Q: The target is Transcription regulator TrmB N-terminal domain-containing protein, from unclassified Euryarchaeota.

Target sequence: MPINAERIRRLMEFGLTEYQARVYLTLLDLGPATASEIAPLSRVPRTRIYATVQQLHGKGLVEILPETPQRYKPVAFAAYLRATAQDLRGRASQLEANLDALSREFAILAQQQPEPRGGFEAMYGRRNVRERLIEMYDSARWEVIGIGTTKSPGRIMRAFGPNLIQKAKEGVALKYAFCFTPENREDVKTLLKYAEVRHIDFLMPVYMHVIDGQEFLMSHPIPDDDSFYKGDDIAIWTDDGAIARAMAQMATRIWETGTPAGEDLVAEARAPRHTAVTPSGS

Starting binder: MTRDERLLALFAEELEDTREVLKAYFQGLVDDGDMSQEKADEIARLFKLVSDAFLESYRRWVESQ

Backbone model:
């Protein structure tokens, strides 16, 4: 059973395109093969086979055998992953070894610049929004307020849990509000170890983060799911002091409407009170 | 007015005030040549889109009480 949708999807999660996954899986089934042998079984258009094989070769997943016509041999996926992981770890270690010295040098240079104006940015894509949130959390000095969707507790812990934990250790006040549900109960319990969390009855369609009353991000997750890297999210970020303070006031008012969470309230999450509001047959 | 109705009115007022501040701020940047009109329009549109989603959802929730 060489090609199936589940195997293709799995390879695509590791960064292969659909065509690349189809060609690679075909080669795993055939062994060394020519482009003419690959094309019909892979169901990749013949006009795309050479480009696709070259892309796989560039990734280290295919070897080119010196034959006429050329034959292509698959590299074991585990060997590819191990080699890639070793390379990435080595490059990370080199960056870390130089981080302090270069950071201090560049900080000294940056201090010689005029203070910048407050900025505004439009952002697209969940990965980009997540990366900005990591930067915002790393800069936090005394307070984070987060108001989010029912999926936010899980995304927060998976996307920047280590950053959040470090900030809690540094004494930064972490304050969150969400509508608690049976589905997010365990994530809320985890977050309670590091933050003050409140239940709100209102289902937020967007999420917002305020850092130190000076930095603000508001985002519409598209879709609103558990993925921390995949989505067509849109967001606004700003560090303009006047705007961030206005948004901090709004976030604080929402948070203040919430019921402080303890482990008992989280354990009973299915219970809070949509019972007082039935969505009636309208 | 209930507490939630007062909060809805307050949030609507605060977001409208913020939109006016953004409009003036961006006009200054565009006039100074520090931002393109196209970028200013994009940011304003996205802020309105996201903040309107919040207000509409909150209004619906308040009305369903």
């Amino acid at each position: 059973m060489p090609i199936n949708a589940e195997r293709i999807r799995r390879l695509m999660e590791f960064g292969l395109t659909e065509y690349q996954a189809r060609v690679y899986l075909t080669l795993l089934d055939l062994g060394p093969a020519t482009a003419s042998e690959i094309a019909p079984l892979s169901r990749v258009p013949r006009t795309r086979i050479y480009a696709t094989v070259q892309q796989l070769h560039g990734k280290g997943l295919v070897e080119i055998l010196p034959e006429t016509p050329q034959r292509y041999k698959p590299v074991a996926f585990a060997a590819y992953l191990r080699a890639t992981a070793q390379d990435l770890r080595g490059r990370a270690s080199q960056l870390e070894a130089n981080l302090d010295a270069l950071s201090r040098e560049f900080a000294i240079l940056a201090q010689q610049q005029p203070e910048p104006r407050g900025g505004f940015e439009a952002m697209y894509g969940r990965r980009n929004v997540r990366e900005r949130l990591i930067e915002m959390y790393d800069s936090a000095r005394w307070e984070v307020i987060g108001i989010g969707t029912t999926k936010s507790p899980g995304r927060i812990m998976r996307a920047f849990g280590p950053n959040l934990i470090q900030k809690a250790k540094e004494g930064v006040a972490l304050k969150y509000a969400f509508c608690f549900t049976p589905e997010n109960r365990e994530d809320v319990k985890t977050l309670l170890k590091y933050a003050e969390v409140r239940h709100i009855d209102f289902l937020m369609p967007v999420y917002m983060h305020v850092i130190d009353g000076q930095e603000f991000l508001m985002s519409h997750p598209i879709p609103d799911d558990d993925s921390f890297y995949k989505g067509d999210d849109i967001a606004i970020w700003t560090d303009d002091g006047a705007i961030a303070r206005a948004m901090a006031q709004m976030a604080t008012r929402i948070w203040e409407t919430g019921t402080p969470a303890g482990e008992d309230l989280v354990a009973e999450a299915r219970a809070p009170r949509h019972t007082a509001v039935t969505p009636s047959g309208s | 007015m209930t507490r939630d109705e007062r909060l809805l009115a307050l949030f609507a007022e605060e977001l409208e005030d913020t939109r006016e501040v953004l409009k003036a701020y961006f006009q200054g940047l565009v006039d100074d040549g520090d931002m393109s009109q196209e970028k200013a329009d994009e940011i304003a549109r996205l802020f309105k889109l996201v903040s309107d989603a919040f207000l509409e959802s909150y209004r619906r929730w308040v009305e369903s009480q």

A: All structures and binding effects here are computed predictions that only experiments could confirm.

Q: The binder's L49, in helix 2, only grazes the target's I234. What does L49W do?

A: Affinity is expected to stay about the same, so the starting design remains the running best. Tryptophan rests against the target's H220 and I234, but changes elsewhere, including a lost salt bridge from binder D34 to target R117, may offset that.

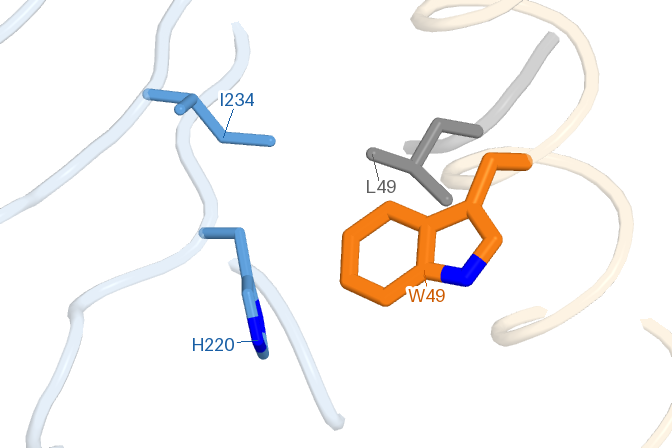
L49W beside target H220 and I234, with the old side chain gray, the new one orange and target residues blue. The close-ups each come from a single predicted structure, whose polar contacts are dashed; the discussion ignores those that don't recur across predictions.

Q: In helix 1, L7 just brushes the target's T257. How does L7F fare?

A: It is expected to reduce affinity sharply. No reliable bound arrangement emerges, so contacts cannot explain the result, though the rigid ring may be hard to accommodate.

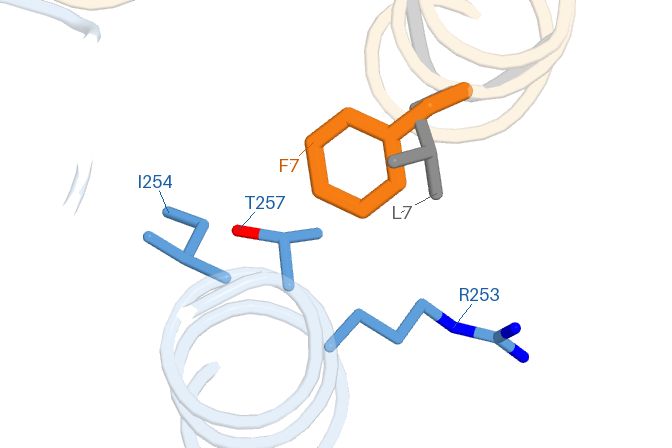
L7F overlaid on the earlier design's pose, near target R253, I254 and T257.

Q: What about V50W? This helix 2 valine touches the target's V206 and M218.

A: That mutation is expected to enhance affinity greatly, and the design becomes the running best. W50 keeps both contacts and adds the target's S219, H220, I234, A235, I236 and P279. Reaching strand residues such as H220 probably helps, although contacts also shift elsewhere.

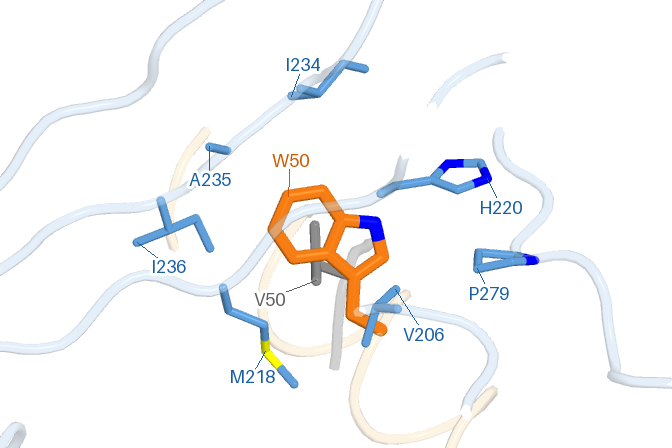
V50W among target V206, M218, H220, I234, A235, I236 and P279.

Q: E14 in helix 1 forms a salt bridge with the target's R253. What happens with E14K?

A: Expected affinity falls far below the running best, and the binder cannot be placed with confidence. The charge reversal likely turns attraction to R253 into repulsion.

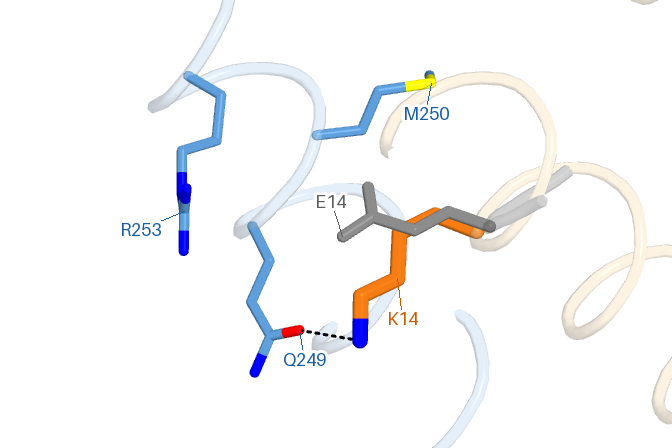
E14K with target Q249, M250 and R253.

Q: In the running best, F47 in helix 2 leans on the target's M247. How does F47I compare?

A: It is expected to reduce affinity, so F47 stays. Isoleucine touches the target's I236 instead, while binder V21, L22 and E42 each lose an interaction. Exchanging a flat ring for a shorter, branched side chain may alter how both helices sit.

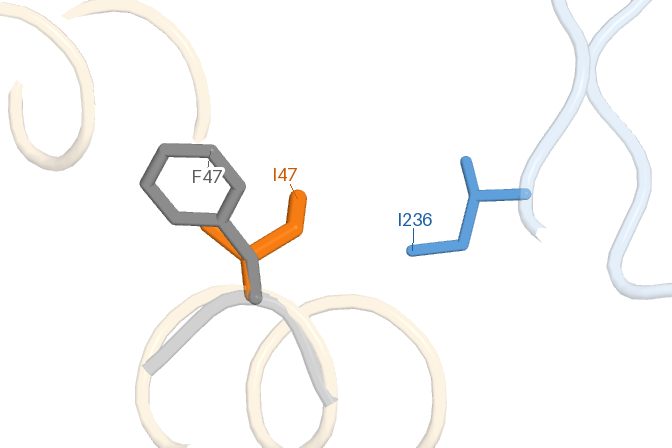
F47I near target I236, with the old binder overlaid on the new pose.

Q: Farther along helix 2, F54 nestles among the target's F202, M204, M250 and I254. And F54W?

A: This design is expected to have reduced affinity. Tryptophan keeps three of those partners but trades M250 for the target's P205, suggesting that the smaller phenyl ring fits this hydrophobic patch better.

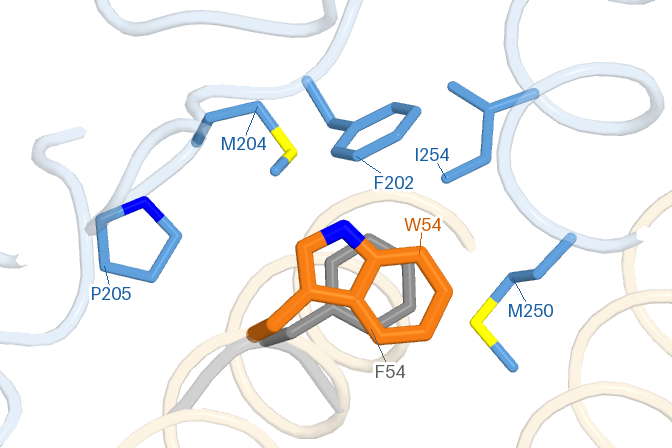
F54W amid target F202, M204, P205, M250 and I254.

Q: Back at the binder's F47, against the target's M247, what does F47K do?

A: A reduction in affinity is expected. Lysine still reaches M247, but binder F11, E14 and V21 lose some packing, even as other contacts form. As with isoleucine, the aromatic ring seems to be missed, and a charge is probably costly in these nonpolar surroundings.

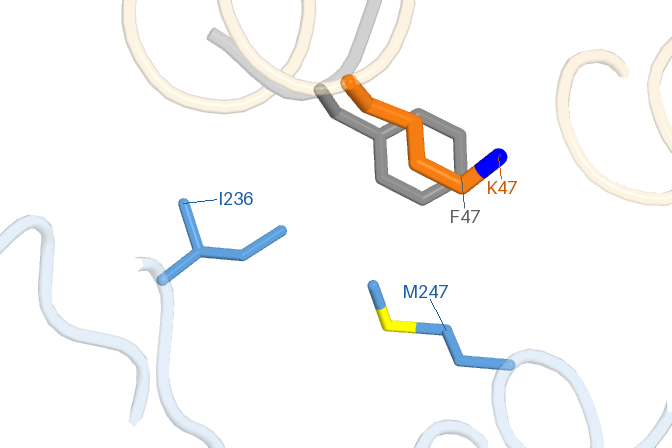
F47K beside target I236 and M247.

Q: F11 in helix 1 lies against the target's M250, R253 and I254. What follows from F11A?

A: The mutation is expected to reduce affinity severely, leaving no trustworthy model of the complex. A methyl group presumably cannot cover the stretch of target helix that the ring does.

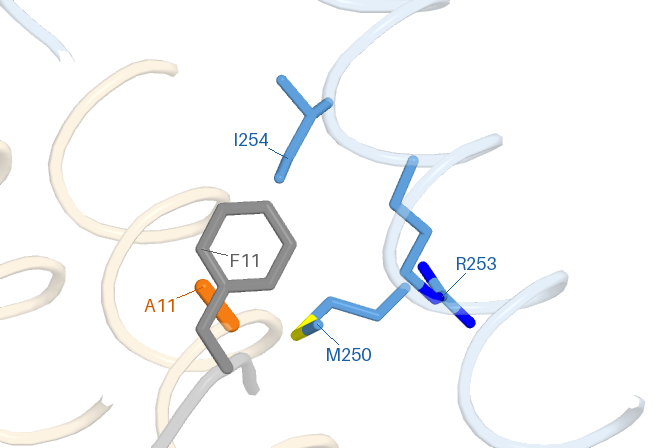
F11A with target M250, R253 and I254.

Q: And V21A, where the helix 1 valine touches the target's I243?

A: Little change in affinity is expected, and the running best keeps valine. Alanine makes no consistent target contact, which suggests that this position contributes little.

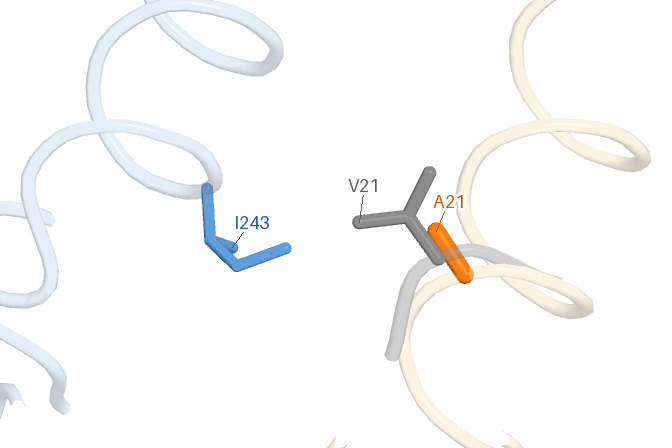
V21A next to target I243.

Q: E42 in helix 2 hydrogen-bonds to the target's Y124. How does E42D turn out?

A: It is expected to reduce affinity. Aspartate only skims Y124, and binder L49 loses touch with target P279. The charge is the same, but a side chain one carbon shorter apparently cannot hold the hydrogen bond.

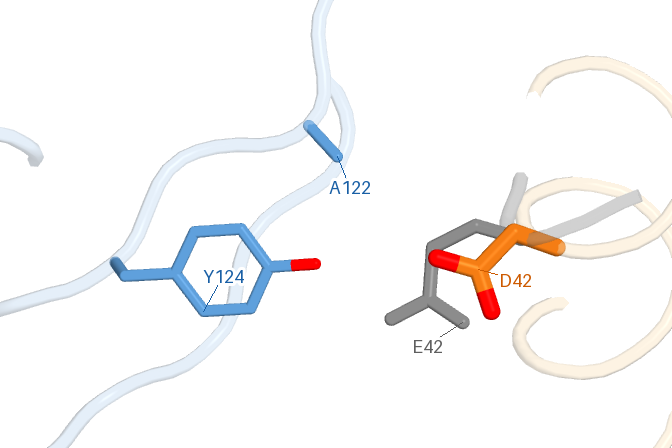
E42D near target A122 and Y124.

Q: L22 in helix 1 contacts the target's F120 and I243. What is the effect of L22M?

A: Methionine is expected to enhance affinity, making L22M/V50W the running best. M22 touches only I243, while binder F47 gains contact with target M218. The flexible, unbranched side chain may let its neighbours settle better, though its own contacts do not explain the gain.

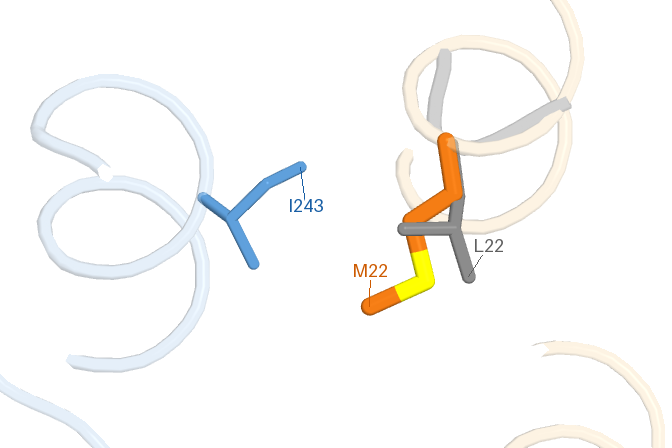
L22M beside target I243, with the old binder superimposed on the new pose.

Q: The binder's E14 both lies against the target's R253 and pairs with its charge. What about E14Y?

A: Compared with the running best, it is expected to reduce affinity. Tyrosine meets the target's Q249 and M250 instead, which apparently does not make up for the salt bridge. Together with E14K, this points to a preference for negative charge here.

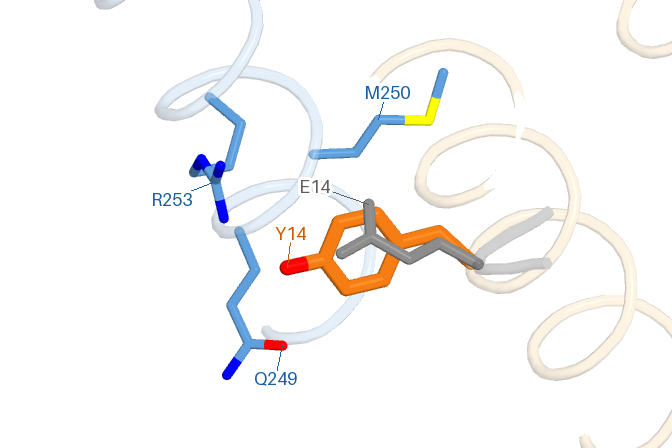
E14Y alongside target Q249, M250 and R253.

Q: Y25 in helix 1 touches the target's F120 and D240, hydrogen-bonding to the latter. How does Y25K do?

A: Enhanced affinity is expected, and the mutation joins the running best. Lysine gives up F120 but forms a salt bridge with D240, while binder F47 picks up target F216. Pairing charges with that loop aspartate is plausibly worth more than the tyrosine's contacts.

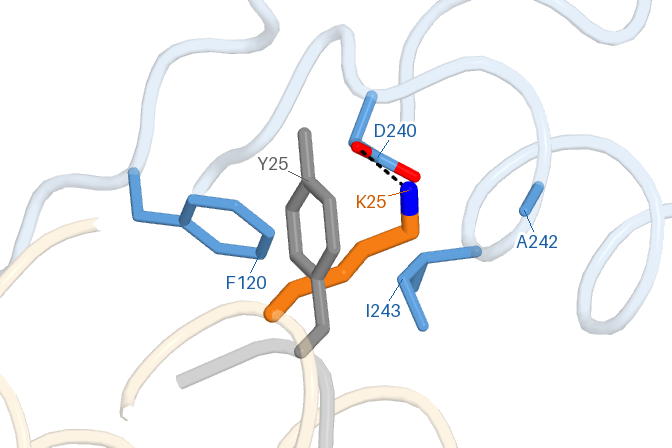
Y25K with target F120, D240, A242 and I243.

Q: The binder's W50 spreads across the target's strands around H220 and I234, and reaches V206 and P279. What happens with W50D?

A: Affinity is expected to hold roughly level, and W50 stays. Aspartate touches the target's V206, M218 and H220, with a hydrogen bond to H220, and binder S57 gains contact with target P205. That bond may compensate for the lost packing. Both residues reach H220, unlike valine, so this contact may matter more than bulk.

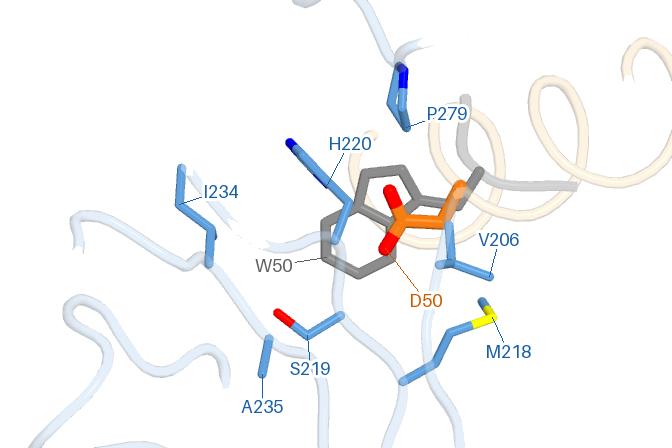
W50D among target V206, M218, S219, H220, I234, A235 and P279.

Q: In the binder's loop, D34 makes a salt bridge with the target's R117. What does D34E change?

A: It is expected to leave affinity essentially unchanged, so D34 is retained. Glutamate makes the same bridge, suggesting that the loop accommodates either length.

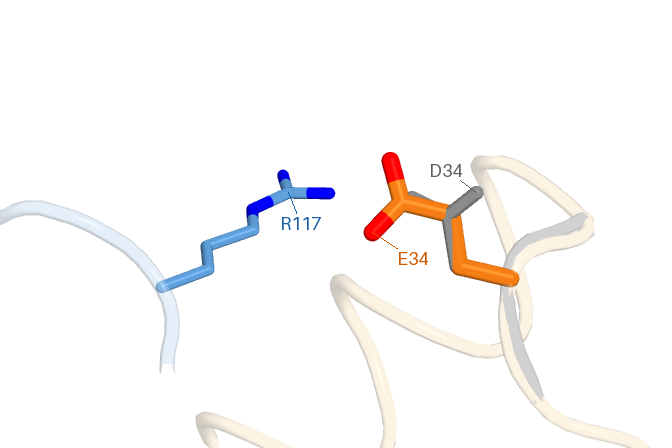
D34E near target R117, with the old binder overlaid on the new pose.

Q: Which design is best overall?

A: L22M/Y25K/V50W, which is expected to enhance affinity greatly over the start and has a confidently predicted interface.

Its sequence: MTRDERLLALFAEELEDTREVMKAKFQGLVDDGDMSQEKADEIARLFKLWSDAFLESYRRWVESQ

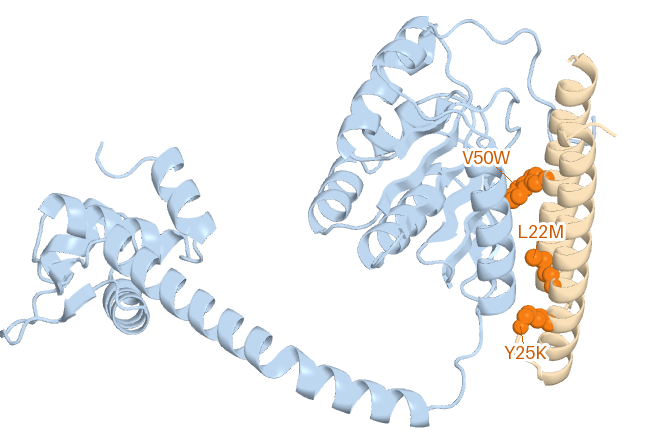
The whole complex, with the target pale blue, the binder pale orange and the side chains of L22M/Y25K/V50W as orange spheres.

Q: What does this target want from a binder?

A: The predictions favor a hydrophobic face with phenylalanine at binder positions 11, 47 and 54, covering the target's M247, M250, I254 and their neighbours. They favor methionine at 22 against target I243, and a residue at 50 that engages target H220, either tryptophan through packing or aspartate through a hydrogen bond.

Around that face, they favor matched polar partners: glutamate at 14 for target R253, lysine at 25 for target D240, and glutamate at 42 for target Y124. Binder positions 21, 34 and 49 each tolerate the one alternative tried. The predictions argue against losing the ring at 11 or 47, enlarging it at 54, placing phenylalanine at 7, shortening the acid at 42, and removing or especially reversing the charge at 14.